This site on the SnoaL-like protein from Allonocardiopsis opalescens asks a binder to grip a largely polar, glutamate-rich surface. It spans a charged helix, a loop where prolines sit between acidic residues, and a few scattered nonpolar side chains. Water already solvates charged groups well, so covering them has a cost that new interactions must repay.

Target sequence: MMSEFNEAAVHTAVRGWYAALDRHDDVGAVLPYVVDEGFEMHMPEGVFYGRTGFLEWYERVVNTFFDEEHTVERVDVSFLGEETAKVAVRVNWQARVWEPPEPVSSWLGFDARQTWTVVWQDDSVRVRRYVIEGLEAMPGSAPL

The binder is a 112-residue nanobody that starts as: EVQLVESGGGLVQAGGSLRLSCVASGINVNLYIMAWYRQPPGNERDWVATIRIFGTRYADSVKGRFTVSRDNAKNTLYLQMNSLEPEDTATYYCWDVNNNIWGQGTLVTVSS

The two are predicted to dock like this:
């Protein structure tokens, strides 16, 4: 819709990203949200580098969690130049996971604070660096 | 298609040790929740261990004696079994929980 690098484009990309994650979209539909080279994702379980790291992370997510729901609570955009921005995101993440020998699935509920570095690439906002700064369990959440 | 192949079973005396392997193809074993089960002769499959994203869980009957590990380079899940008892006699299976794929199993016989 918008073909300019501005705050509205960043907000659209952030919300589109989480919506795609909640749907478990095909990875080909999710890849356009990240840079072609130099991608970094800093998660509680470790750091995922580049396209290979992104693909491994996404495969794990779609095969581990179900009934995912991200609720974006705040997005603060700070432009660092004409084609780069830092984005502070506050998002609530809920999901379910099942593992043997449990008779039922477990609920996961977390409030996440994230910092993204995004760039303007191919007329779109793309994530270069994705960092979980904090992850606070909601009351009643199973542990990760 | 996902395939899991267990190996390393055999005859061992009580108190002995054995390491089972589960070689995977069609998935990356490090990205999935995996489990070990065993089926004693004439009985149902019993849960042995679950390998989670952030750790492992063990059945009370094997805790402290059995250890699960993964080898990324070989796409292989291991079950190290120590201080084996005759009650550990069973066919051991690995299970890809997400895809609901079982291996063919490997027989462990513990003699006194």

Every structure and binding effect described here is a plausible computed guess, not a measurement. Numbering is sequential along each chain and follows no antibody scheme.

Initially, the binder's CDR1 lies against the target helix from Glu56 to Asn63. CDR2 reaches target Glu45, Leu144 and the acidic loop, while framework and CDR3 residues surround that loop's Pro100. Each mutant is built on and compared with the current lead, at first the starting design.

The first mutant carries Asn99→His in CDR3, where the asparagine has no lasting contact with the target. It is annotated as affinity-enhancing in the prediction and becomes the current lead. The histidine hydrogen-bonds to target Glu59, plausibly because its ring reaches a little farther. CDR1 also adjusts: binder Asn28 bonds to target Glu56, and binder Leu31 gains contact with target Phe48 and a backbone bond to Arg60, although binder Tyr32 loses some packing.

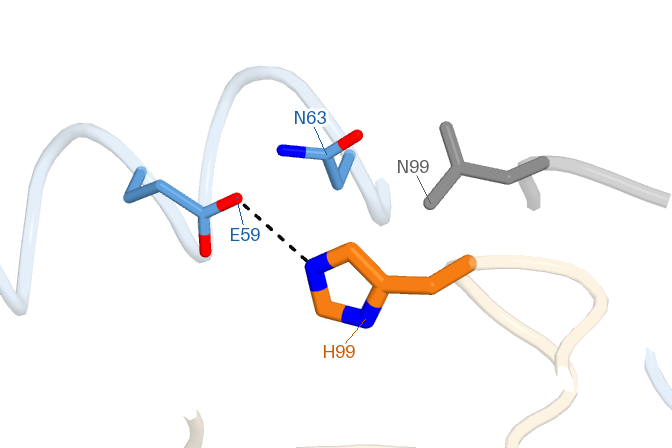
Asn99→His, with the old side chain gray, the new one orange, and target Glu59 and Asn63 blue. Dashes in these pictures mark polar contacts in a single prediction; the text counts only contacts that most of the models share.

Ile33→Met changes a CDR1 residue that rests against target Glu99. With this replacement, the modelled association seems to deteriorate, and isoleucine stays. Methionine still meets Glu99, but binder Asn28 loses its bond to target Glu56 and binder Leu31 lets go of target Arg60. The longer, more flexible chain may unsettle the rest of CDR1.

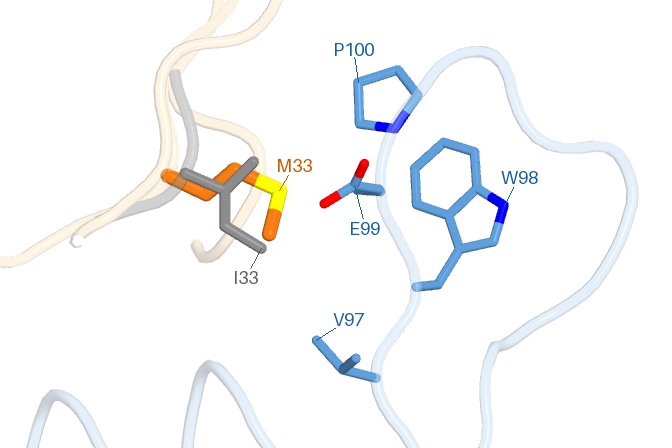
Ile33→Met beside target Val97, Trp98, Glu99 and Pro100.

In CDR2, Ile53→Ser replaces a side chain lying against target Glu45 and Arg60. Should the binder carry it, its affinity is predicted to fall sharply, so it is not kept. Serine only grazes Arg60, and a new bond from binder Arg52 to the backbone of target Leu144 does not compensate. Charged side chains have nonpolar stems, and serine is probably too small and polar to cover them.

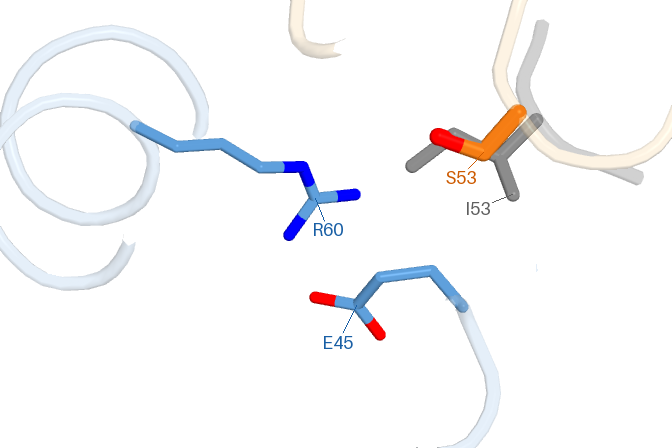
Ile53→Ser beside target Glu45 and Arg60.

The next mutant combines Leu31→Phe, Phe54→Arg and Asn98→Glu, one in each CDR. The leucine touches target Phe48, Glu56 and Arg60; the phenylalanine covers target Pro44, Glu45 and Leu144; and the asparagine bonds to target Thr64 and the Asn63 backbone. As modelled, this mutant may well bind far less tightly than the current lead, which stays. No reliable pose emerges, so contacts cannot explain the loss and no single replacement can be blamed.

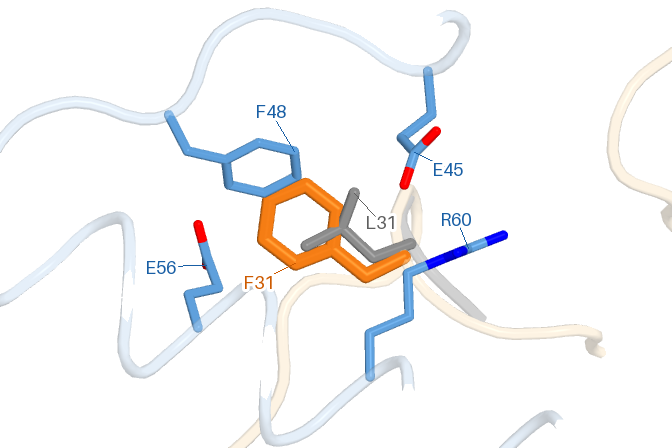
Leu31→Phe, laid onto the earlier pose, with target Glu45, Phe48, Glu56 and Arg60.

Arg57→Lys alters a CDR2 residue that forms salt bridges with target Glu99 and Glu102. The mutant's computed affinity probably stays level with the current lead, and arginine is retained. Lysine keeps both bridges, though binder Leu31 loses its backbone bond to target Arg60. Positive charge appears to matter more here than the group that carries it.

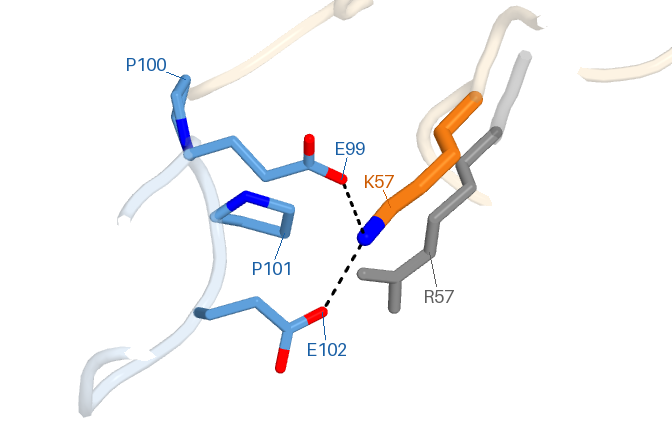
Arg57→Lys beside the target loop from Glu99 to Glu102.

Ile33→Leu, Arg52→Asn and Phe54→Trp come together. The isoleucine and arginine both lean on target Glu99, the arginine also pairing with its charge, while the phenylalanine sits on target Pro44, Glu45 and Leu144. The prediction marks this mutant as strongly affinity-lowering, and it is set aside. It cannot be placed on the target with confidence. A lost salt bridge or an oversized ring could contribute, but neither is tested separately.

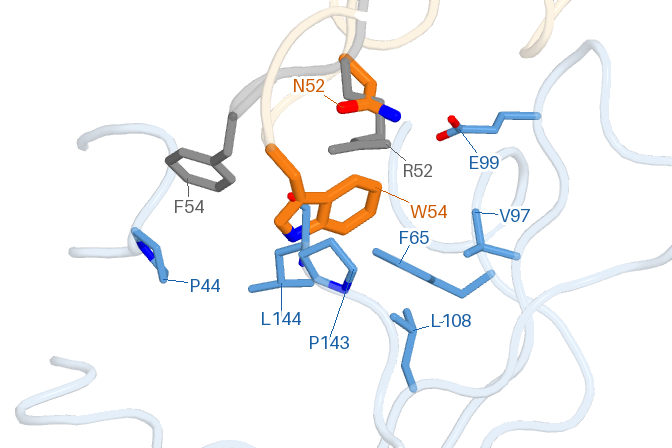
Phe54→Trp and Arg52→Asn, laid onto the earlier pose, with target residues including Pro44, Phe65, Glu99 and Leu144.

Arg52→Lys changes only the CDR2 arginine that lies along target Glu99 and bridges to it. With lysine, the predicted association seems to hold, and the current lead is unchanged. Both interactions survive, and a bond to the backbone of target Pro143 appears, while binder Thr50 loses contact with target Glu99. As at position 57, either long cation seems adequate.

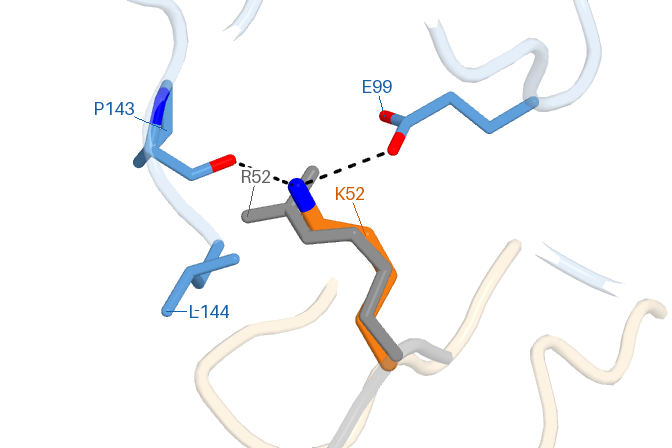
Arg52→Lys beside target Glu99, Pro143 and Leu144.

Another mutant joins Asn28→Tyr, Tyr32→Lys and Ile53→Arg. The asparagine bonds to target Glu56, and the isoleucine contacts target Glu45 and Arg60. Binder Tyr32 rests on that same arginine and bonds to its backbone and to target Glu59. Should the binder carry all three, its affinity is expected to fall steeply, so none is kept. There is no trustworthy pose to interpret, although two new cations near target Arg60 might be repelled.

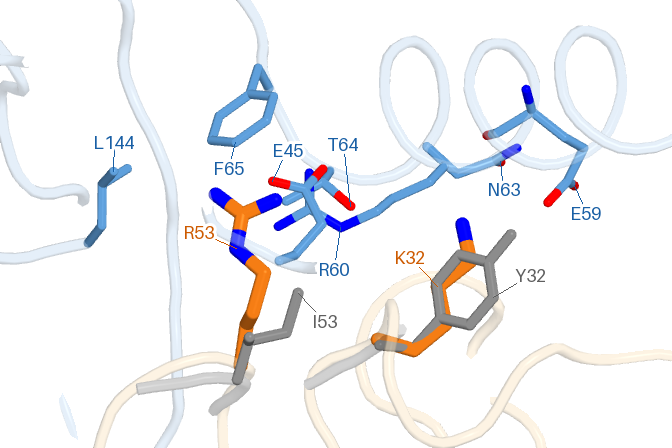
Tyr32→Lys and Ile53→Arg, laid onto the earlier pose, with target residues including Glu45, Glu59, Arg60 and Asn63.

Ile53→Val removes one carbon from the side chain touching target Glu45 and Arg60. Taken alone, this mutant may well bind more tightly according to the prediction, and it becomes the current lead. Valine keeps Glu45 and gives up Arg60, so the contacts do not explain the gain. Given the serine result, the position seems to suit a compact side chain that remains branched and nonpolar.

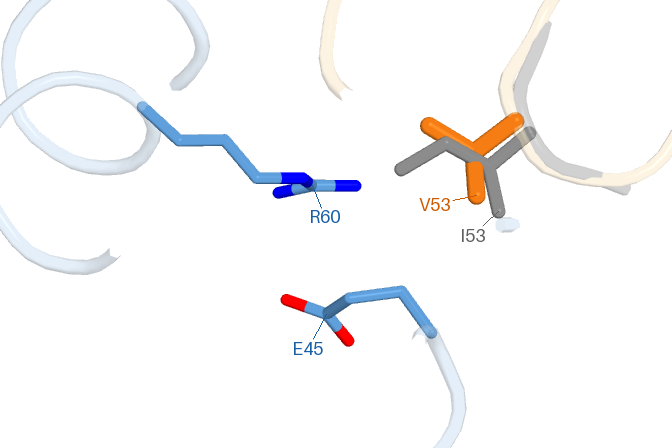
Ile53→Val beside target Glu45 and Arg60.

Tyr32→Val replaces the CDR1 ring that lies on target Arg60 and bonds to its backbone. The mutant's modelled affinity probably sinks far below the current lead, which stays. Valine merely brushes target Asn63. Binder Leu31 shifts toward target Glu59 and Asn63, giving up Phe48 and its bond to Arg60, and binder Ile33 leaves target Glu99. Binder Val53 gains target Arg60, but in this setting the rearrangement apparently cannot make up for the ring.

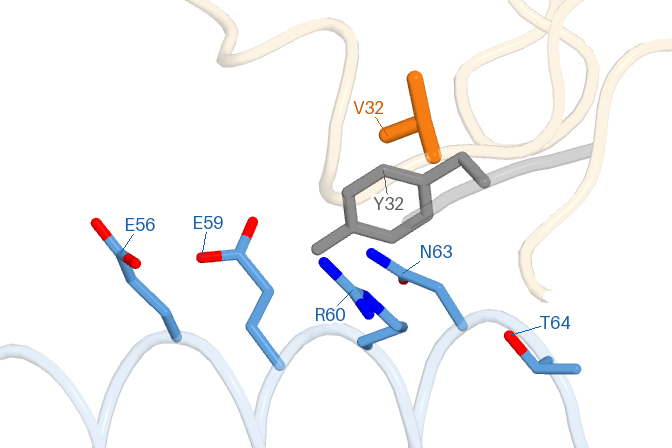
Tyr32→Val beside target Glu56, Glu59, Arg60, Asn63 and Thr64.

Gly55→Arg adds a side chain at a CDR2 position with no persistent target contact. It is annotated as affinity-lowering in the computation, and the current lead stands. The arginine reaches target Pro143, and binder Asn98 bonds to target Thr64. However, binder Phe54 loses target Leu144 and binder Tyr32 loses its bond to target Arg60. In this pose the arginine may disturb its neighbors without finding a charge partner.

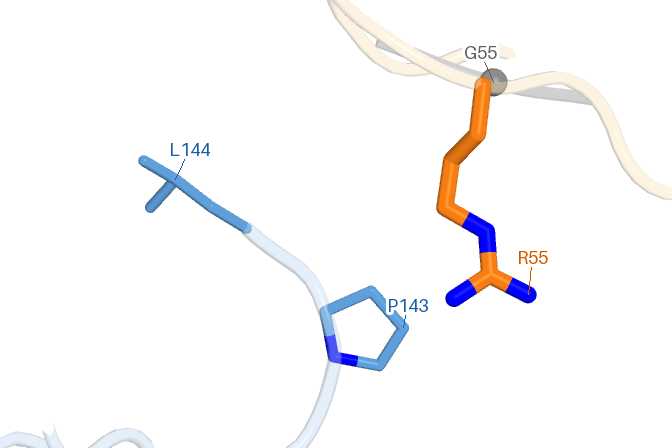
Gly55→Arg beside target Pro143 and Leu144.

Leu31→Val shortens the CDR1 residue that contacts target Phe48, Glu56 and Arg60 and bonds to the last through its own backbone. With this replacement, the computed association seems to deteriorate greatly, leaving the current lead in place. Only the packing against Arg60 remains. Valine presumably cannot span the same patch while the rest of the loop is unchanged.

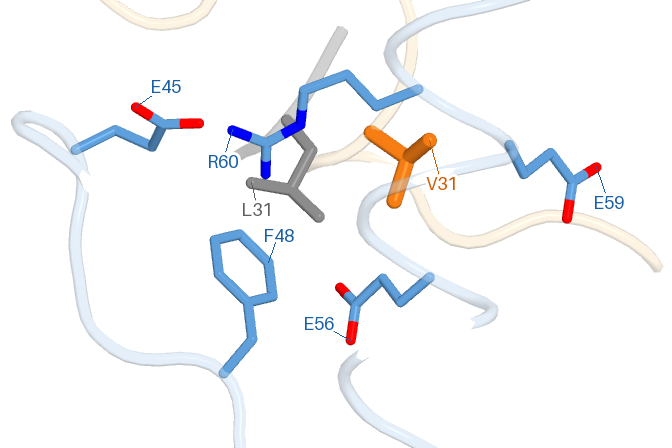
Leu31→Val beside target Glu45, Phe48, Glu56, Glu59 and Arg60.

The next mutant combines Leu31→Val, Tyr32→Val and Gly55→Arg. In the current lead, the leucine and tyrosine both hold target Arg60, the leucine also reaches target Phe48 and Glu56, and the glycine has no regular partner. Should the binder carry all three, its affinity is predicted to rise. This mutant becomes the current lead, although each replacement alone is unfavorable.

Binder Val31 now lies against target Glu56, Glu59 and Arg60, with its backbone bonded to Asn63, which binder Val32 only skims. The backbone of binder Asn30 bonds to target Arg60. Binder Arg55 forms a salt bridge with target Glu99 and covers Pro143 and Leu144, while binder Ile33, Thr50 and Arg52 give up their packing against that glutamate. A reasonable inference is that the smaller CDR1 residues let the binder reseat, bringing Arg55 to a charge partner. No pair is tested, so the credit belongs to the set.

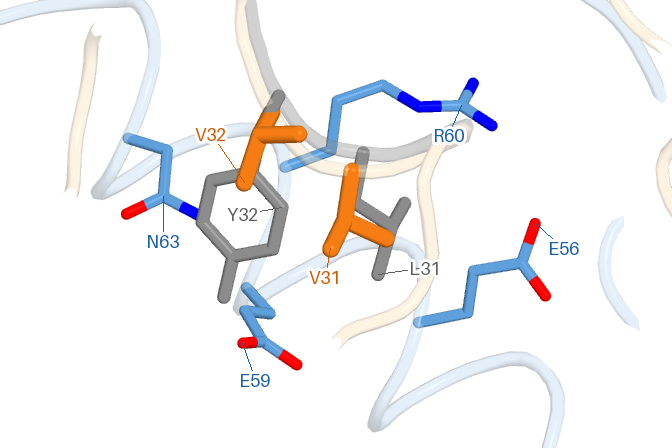
Leu31→Val and Tyr32→Val, with the old binder laid onto the new pose, beside target Glu56, Glu59, Arg60 and Asn63.

Asn30→Gly, Val31→Leu and Val32→Tyr then change CDR1 together. The asparagine bonds to target Glu56 and Arg60, the first valine sits along the target helix, and the second lightly touches target Asn63. By prediction, this mutant may well bind much less tightly than the current lead, and it is dropped. Glycine makes no stable contact, while leucine returns to target Phe48, Glu56 and Arg60 and tyrosine to target Glu59 and Arg60. The older packing around target Glu99 also returns. That arrangement may suit binder Arg55 poorly, but the glycine's effect cannot be separated out.

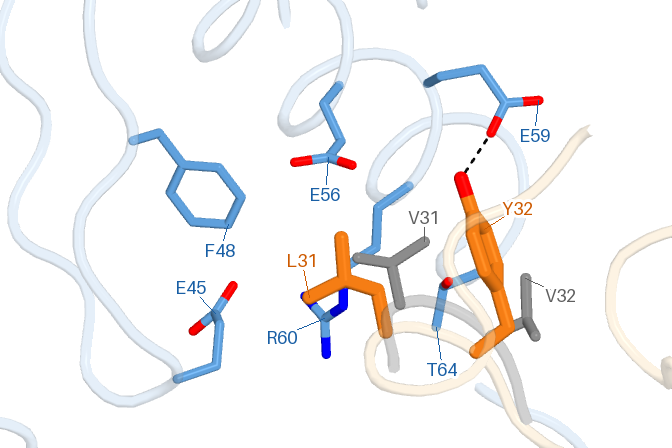
Val31→Leu and Val32→Tyr, with the old binder laid onto the new pose, beside target residues including Phe48, Glu56, Glu59 and Arg60.

Ala35→Asp changes a small residue at the end of CDR1 that just reaches target Pro100. The mutant's predicted affinity probably sinks far below the current lead, so alanine stays. No dependable pose is available to show why. A carboxylate would plausibly be costly to bury among the aromatic residues enclosing that proline.

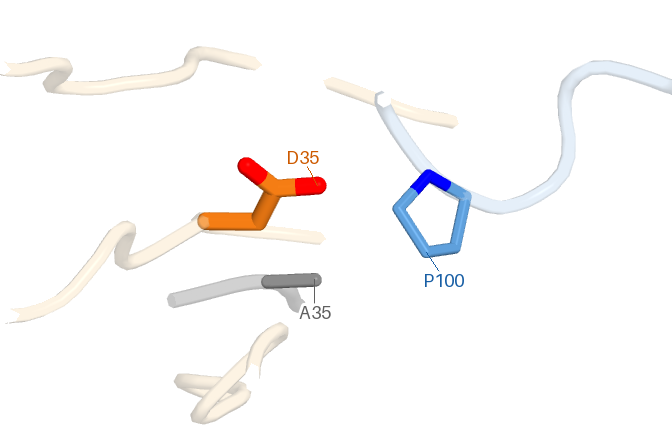
Ala35→Asp beside target Pro100.

Asn30→Glu replaces the CDR1 residue that bonds to target Glu56 by its side chain and to target Arg60 by its backbone. It is annotated as affinity-preserving in the prediction, and asparagine is retained. The Glu56 bond disappears, the backbone bond persists, and binder Phe54 gains contact with target Phe65. The side-chain bond therefore seems dispensable, or else the new packing offsets its loss.

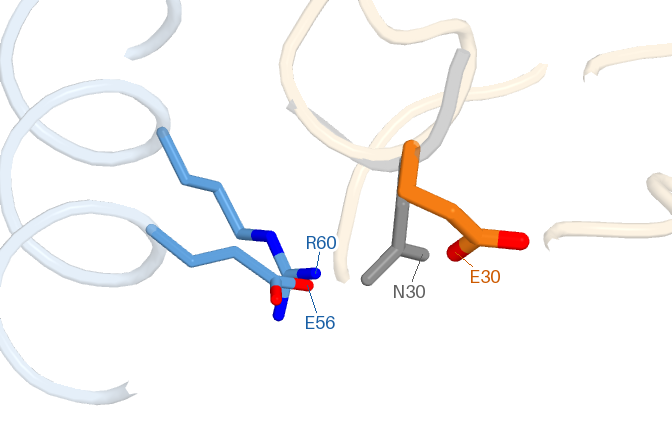
Asn30→Glu beside target Glu56 and Arg60.

The best design overall carries Leu31→Val, Tyr32→Val, Ile53→Val, Gly55→Arg and Asn99→His. It is predicted to bind far better than the starting design, and its interface is modelled with confidence.

Final sequence: EVQLVESGGGLVQAGGSLRLSCVASGINVNVVIMAWYRQPPGNERDWVATIRVFRTRYADSVKGRFTVSRDNAKNTLYLQMNSLEPEDTATYYCWDVNHNIWGQGTLVTVSS

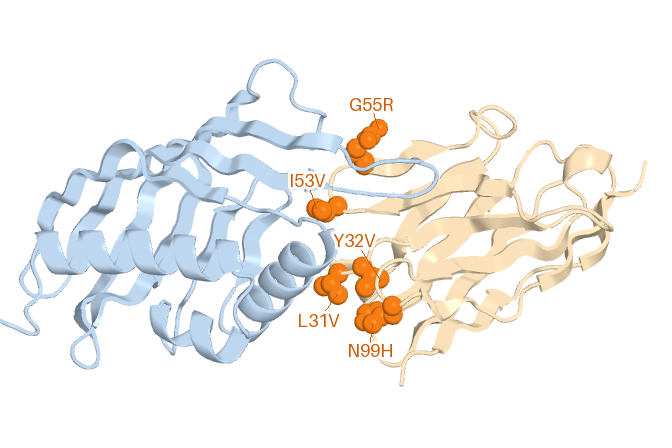
The final complex, with the target pale blue, the binder pale orange, and side chains that differ from the start as orange spheres.

The predictions favor a binder that encloses the target's loop proline and meets the flanking glutamates with positive charge. Binder Tyr37, Trp47, Thr50, Trp95 and Val97 surround target Pro100, though none is varied here. Binder positions 52 and 57 supply salt bridges, and each accepts lysine or arginine when tested singly. Nearby, a compact nonpolar residue is favored at binder position 53, beside the Phe54 ring that covers target Pro44, Glu45 and Leu144.

Along the target helix, the favored design combines nonpolar packing from binder Val31 with hydrogen bonds from binder positions 30, 31 and 98. Binder His99 helps when introduced, although its bond is not among the final contacts. Binder Val31, Val32 and Arg55 are best carried as a set, since each fares worse alone. The predictions discourage methionine at binder position 33, aspartate at 35 and serine at 53, as well as the combinations tried that change charge at established contacts.